# Mutating a nanobody against an HMA domain-containing protein

The target was an HMA domain-containing protein from Candidatus Collierbacteria.

Target sequence: MKINNLSFLINDMHCKSCIKIIEATLSEIPGVKITDSDFKKKTVSITYNIDTTTPEILINTIKEIGYKAEIV

Starting nanobody, numbered sequentially along the chain: QVQLQESGGGLVQPGGSLRLSCAASGSIGPLLLMGWYRQDPGKGRELVALIHSDGGARYAGSVKGRFTISRDNAKNTVYLEMSSLKPEDTAVYYCNAFEDRGDLLAERFWGQGTQVTVSS

The predicted pose of the binder on its target:
Amino acid sequence: MKINNLSFLINDMHCKSCIKIIEATLSEIPGVKITDSDFKKKTVSITYNIDTTTPEILINTIKEIGYKAEIV
Amino acid sequence: QVQLQESGGGLVQPGGSLRLSCAASGSIGPLLLMGWYRQDPGKGRELVALIHSDGGARYAGSVKGRFTISRDNAKNTVYLEMSSLKPEDTAVYYCNAFEDRGDLLAERFWGQGTQVTVSS
Repeated sequence: MKINNLSFLINDMHCKSCIKIIEATLSEIPGVKITDSDFKKKTVSITYNIDTTTPEILINTIKEIGYKAEIV
Repeated sequence: QVQLQESGGGLVQPGGSLRLSCAASGSIGPLLLMGWYRQDPGKGRELVALIHSDGGARYAGSVKGRFTISRDNAKNTVYLEMSSLKPEDTAVYYCNAFEDRGDLLAERFWGQGTQVTVSS
């Protein structure tokens, strides 16, 4: 099983509750674990299982709840 | 447990208008993000519009300028005013909401859907 780290910059989150929504949505994906989030920096960091998901799927999932994510 | 009840769907001619409503009941915490998604048969569910509790709204590009989302926080109700409807807007429309759970992850809920059909 191979685990990678990934950090997202999500500049269009405008409130602290945005982080809760993004974390909840990402946590629904098998093999994804939230490791850190920072509203001031507009970042959310995760680990993911490369056998169950990809960075593209993760970006699209965030897009489907109305946010733009960039990998940093 | 949050339950979402959609209403206002139906059959309308191209260029027509509809107003969808979705009332939430059973919430313990505040509702954060509320919104509308739609789904064609055989396709995935796509975002239509979202509105935050502070009134910040976002729209899919395909509906921008034609649809307006609004919410009444006192009634836990979200609305979608649809105008200039096109056959491409035909879909089942689903209400979606996130309940704030304090220190826990927010929880997502879905309605059962309401059919919108745009046809002459």

All the structures and binding effects here came from computation, and none from measurement.

## 1. D54->S + R108->Y

Our first mutant, D54->S + R108->Y, was expected to be a much weaker binder than the starting design, which remained our template. In the template, D54 in CDR2 hydrogen-bonded to target H14, and R108 in CDR3 formed a salt bridge with target E28. Both replacements removed a charge, which may have mattered, but the mutant could not be docked reliably.

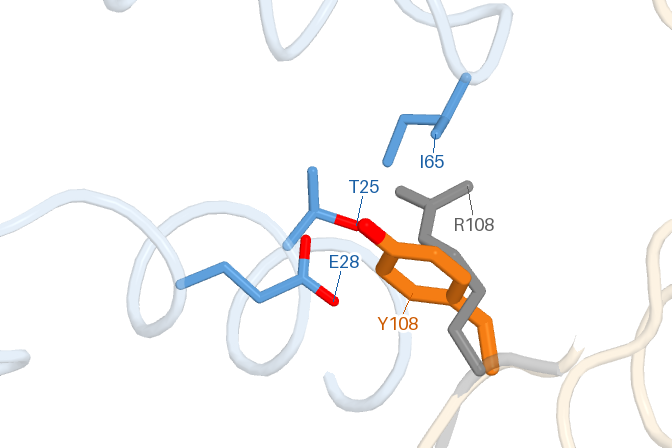
R108->Y overlaid on the template's pose near target T25, E28 and I65, with the old side chain gray, the new one orange and target residues blue. In every panel, a dashed line is a polar contact in that particular model; the text follows the consensus of the predictions, so the two can differ.

## 2. R58->K + R108->S

With R58->K + R108->S, predicted binding was reduced. R58 in CDR2 had made a salt bridge with target D12, and had packed against D12 and G66 while hydrogen-bonding to their backbones. Lysine kept the charge with fewer hydrogen-bond donors, and serine could not replace the bridge to E28. With the pose uncertain, we could blame neither individually.

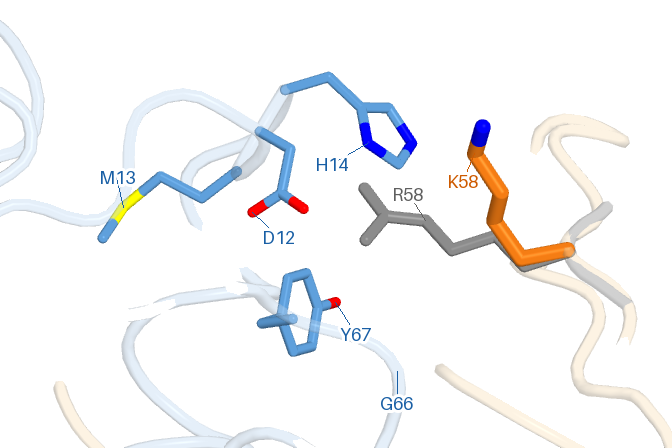
R58->K overlaid on the template's pose near target D12, H14 and G66.

## 3. L50->E + D100->E

The calculation strongly disfavored L50->E + D100->E. L50 in CDR2 had rested against target I65, a greasy neighbour for a carboxylate. D100 in CDR3 had paired with target K20, and the longer glutamate might have fitted that pairing less well. Both ideas were inferences, since no dependable pose emerged.

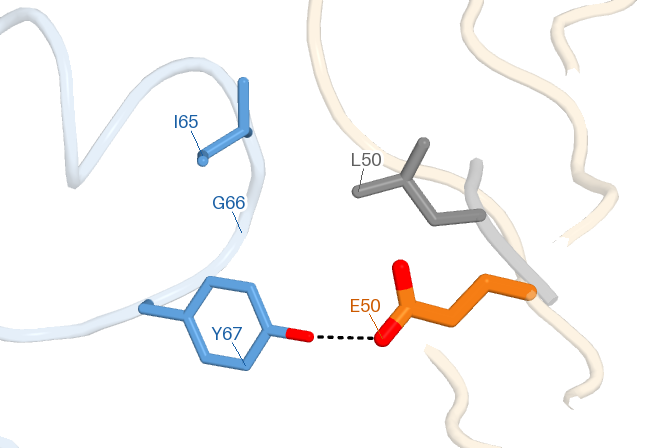
L50->E beside target I65, G66 and Y67.

## 4. R108->V

R108->V on its own gave a predicted loss. The mutant's placement was unclear, but a small, uncharged valine could not form a salt bridge with target E28. Because only one residue changed, this was direct evidence that the arginine was useful, probably for its charge and reach.

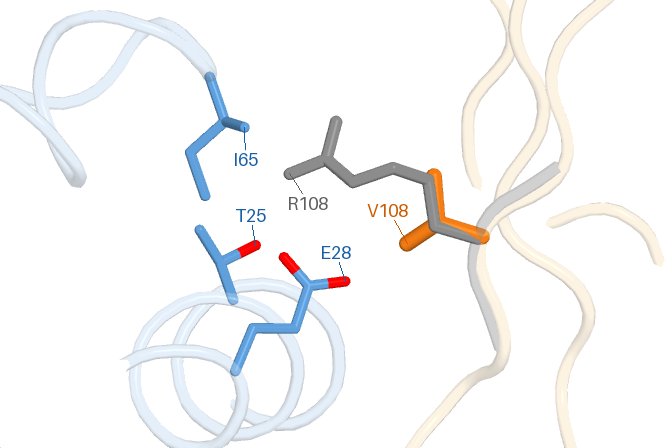
R108->V overlaid on the template's pose near target T25, E28 and I65.

## 5. L33->I + D54->N

For L33->I + D54->N, the modelled interaction got much weaker. L33 in CDR1 had packed against target I21, and isoleucine moved its branch closer to the backbone. Asparagine kept the size of D54, the partner of target H14, but dropped its charge. These were conservative changes, and without a trustworthy pose the contacts could not explain so large an effect.

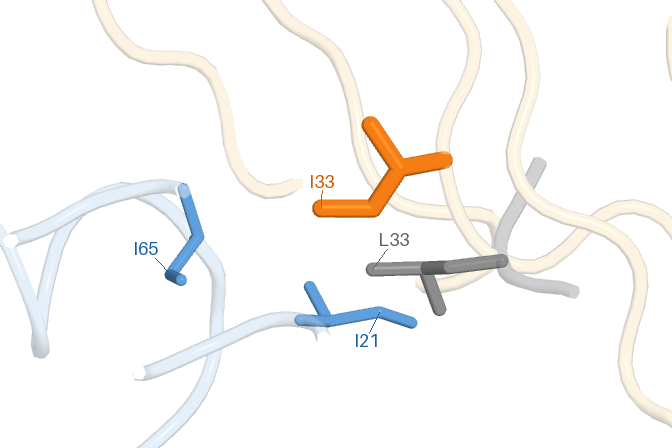
L33->I beside target I21 and I65.

## 6. A106->I + R108->T

A106->I + R108->T brought a large predicted loss and no settled binding mode. A106 in CDR3 had sat against target K20, where isoleucine may have been too bulky. Threonine, like valine before it, lacked the charge to pair with target E28.

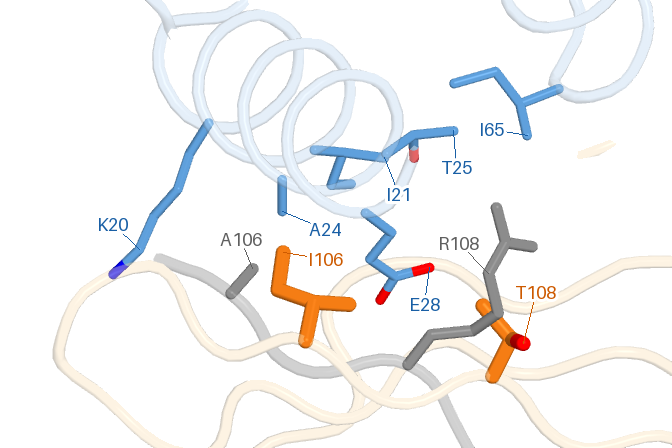
A106->I + R108->T near target K20, A24 and E28.

## 7. L33->P

The single mutant L33->P was expected to be a weaker binder. Proline offered less reach toward target I21 than leucine, and its ring constrains the backbone. Either could have disturbed CDR1, though the modelled complex was too uncertain to say.

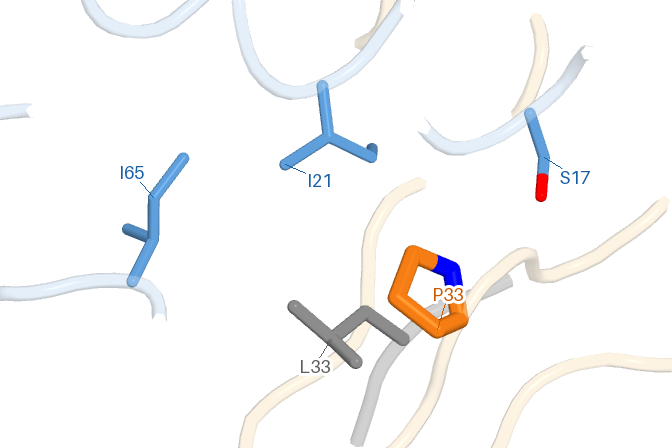
L33->P near target S17, I21 and I65.

## 8. D54->Q + D100->S

Predicted binding was sharply reduced by D54->Q + D100->S. This pair neutralized the aspartates that had met target H14 and K20. Glutamine could still hydrogen-bond in principle, but serine could make no salt bridge. Again we had no reliable pose to show what survived.

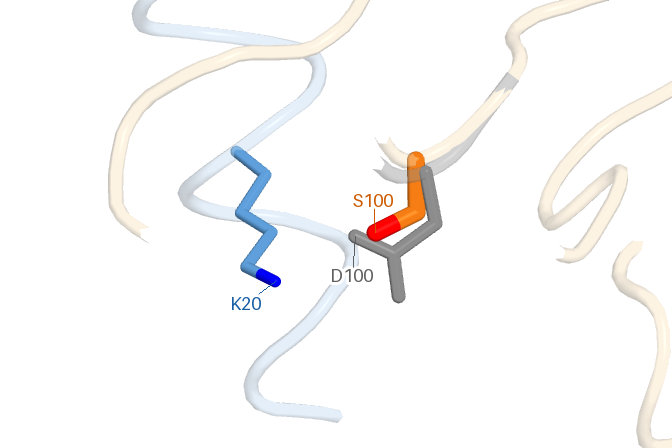
D100->S overlaid on the template's pose beside target K20.

## 9. L33->F + R58->H

L33->F + R58->H was disfavored by the calculation. Phenylalanine put a rigid ring where leucine had met target I21. Histidine, shorter than arginine and mostly neutral, seemed unlikely to preserve the contacts with target D12 and G66. The docking was inconclusive, so the cause stayed open.

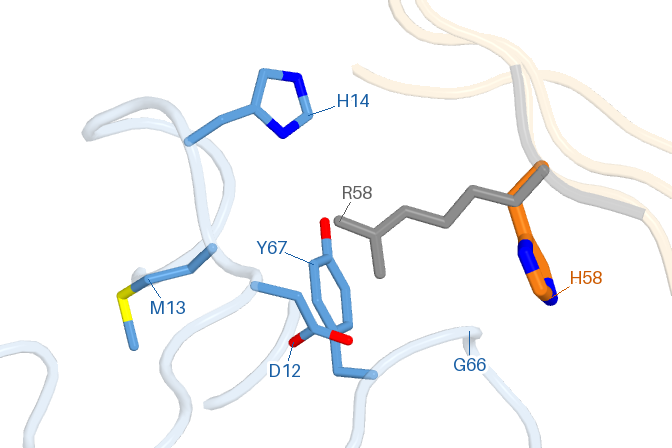
R58->H overlaid on the template's pose near target D12, H14 and G66.

## 10. G102->Q + A106->K

After G102->Q + A106->K, the modelled interaction was far weaker. Both small CDR3 residues had touched target K20, with G102 hydrogen-bonding through its backbone. Glutamine might have reshaped the loop, and the new lysine might have repelled K20, but no convincing pose was available to check.

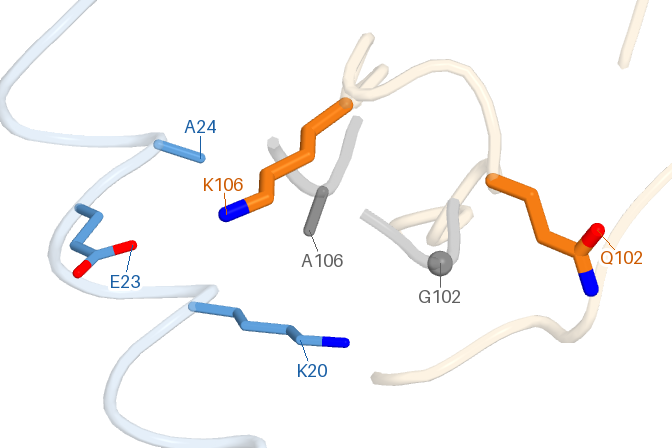
G102->Q + A106->K near target K20, E23 and A24.

## 11. R58->Y + R108->S

R58->Y + R108->S came out as a predicted loss, with an unresolved pose. It removed both arginines that had paired with target acids, D12 and E28, which plausibly cost electrostatic attraction. The starting design was still our template.

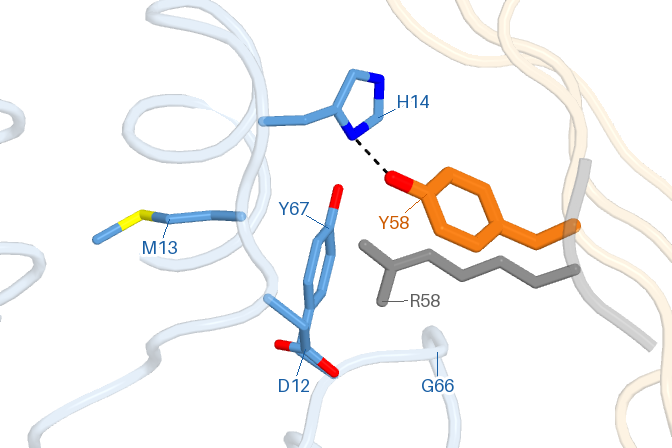
R58->Y near target D12, H14 and G66.

## 12. L31->F + L33->R

With L31->F + L33->R, predicted binding was improved, and both mutations entered the template. In CDR1, position 31 made no persistent target contact before or after. R33 kept the packing on target I21 and added a hydrogen bond to the backbone of target I65. Arginine can do both jobs, having a hydrocarbon stem and a polar tip.

Elsewhere, binder L32 gained contact with target K20, while binder L50 left I65, and binder H52 and D54 lost target H14. R33 looked the likelier source of the gain, but we could not separate it from F31.

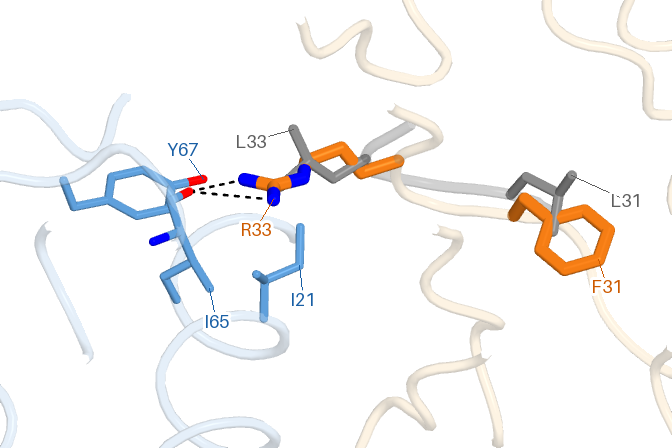
L31->F + L33->R near target I21, I65 and Y67.

## 13. G56->V

The calculation strongly favored G56->V, and this mutant became the template. Glycine at this CDR2 position had made no lasting contact with the target. Valine packed against target H14, and binder H52 regained its own contact with that residue. This single mutation earned the credit, probably by giving the histidine ring a compact nonpolar surface to rest on.

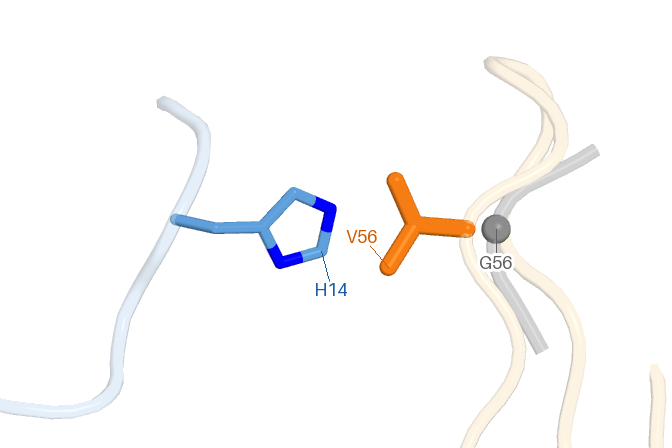
G56->V beside target H14.

## 14. R33->L + R58->K

R33->L + R58->K was expected to be a weaker binder, so we kept the template. Leucine still packed on target I21 but gave up the hydrogen bond to I65. K58 packed on target G66 and held its backbone, but lost the salt bridge to D12. Binder L50 returned to I65, and binder L32 slipped off target S17. The two lost polar contacts could each have contributed.

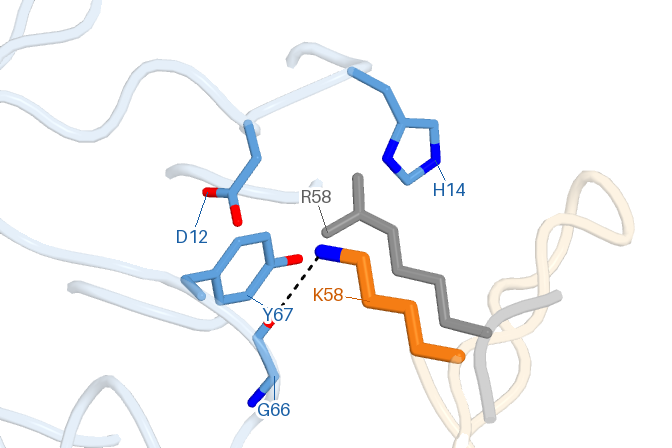
R58->K near target D12, H14, G66 and Y67.

## 15. H52->Y + R58->K

H52->Y + R58->K produced a predicted gain, and both mutations were carried forward. In CDR2, H52 had packed on target H14 and C18 and hydrogen-bonded to target Y67. Tyrosine kept all of that, and its larger ring also reached target I21. K58 hydrogen-bonded to the backbone of target D12, in place of arginine's D12 salt bridge and G66 hydrogen bond.

The extra packing was a plausible explanation, although neither mutation was tested alone. We had now seen K58 in both favored and disfavored pairs, so its own effect remained unknown.

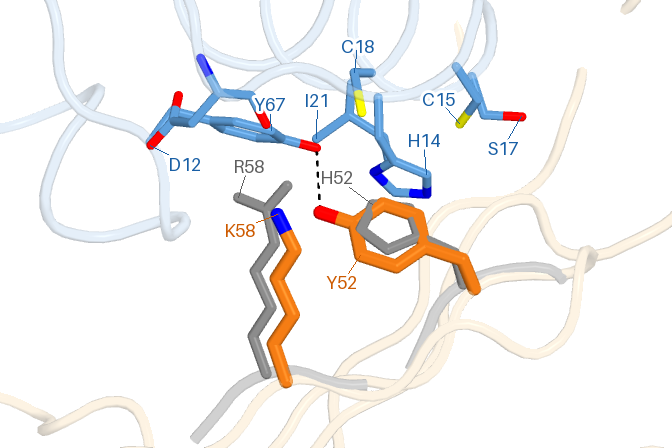
H52->Y + R58->K near target D12, H14, C18, I21 and Y67.

## 16. D100->L + L105->M

For D100->L + L105->M, predicted binding was greatly reduced, and the template stood. Leucine removed the charge that had paired with target K20, while methionine replaced a CDR3 leucine lying against target E23. The missing salt bridge seemed the likelier cause, but the mutations came together and the pose was unreliable.

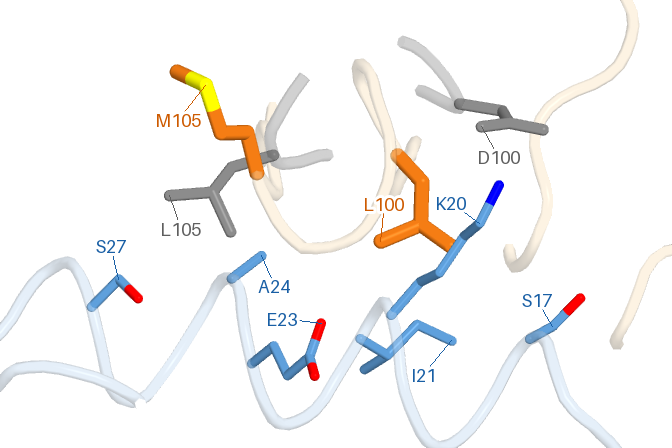
D100->L + L105->M overlaid on the template's pose near target K20, E23 and A24.

## What the predictions favored

Mutant 15 was the best design overall, carrying L31->F + L33->R + H52->Y + G56->V + R58->K. It had a confidently modelled interface and was expected to be a much stronger binder than the start.

Final sequence: QVQLQESGGGLVQPGGSLRLSCAASGSIGPFLRMGWYRQDPGKGRELVALIYSDGVAKYAGSVKGRFTISRDNAKNTVYLEMSSLKPEDTAVYYCNAFEDRGDLLAERFWGQGTQVTVSS

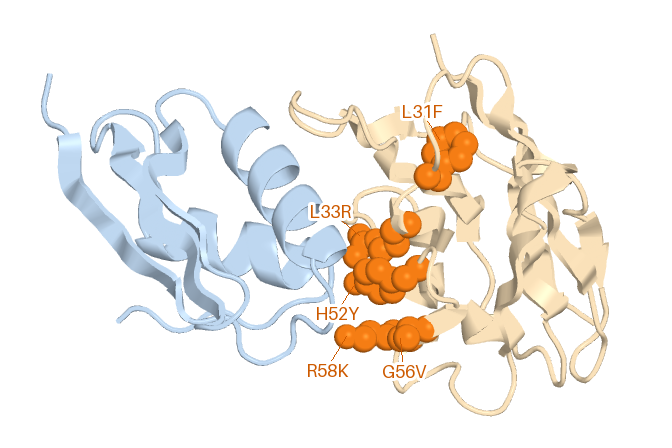
The whole final complex, with the target pale blue, the binder pale orange and side chains that differ from the start as orange spheres.

The predictions favored close packing around target H14 and I21. Binder V56, a compact hydrophobe against H14, gave the clearest gain. Aromatic Y52 spanned target H14, C18 and I21, while nonpolar L32 and F98 also covered I21. At binder position 33, the favored designs had a long side chain that could both pack on I21 and donate a hydrogen bond to the I65 backbone.

Around that core, the predictions favored keeping polar partners: binder R108 for target E28, D100 for K20, and D54 for H14. Binder position 58 held a basic residue near target D12, and framework Y37, never mutated, hydrogen-bonded to the backbone of target E64.

The clearest things to avoid were valine in place of binder R108 and proline at 33, each disfavored on its own. Replacing D54 or D100, putting an acid at 50, or enlarging 102 or 106 also accompanied large predicted losses, though only in double mutants, so those cautions were less certain.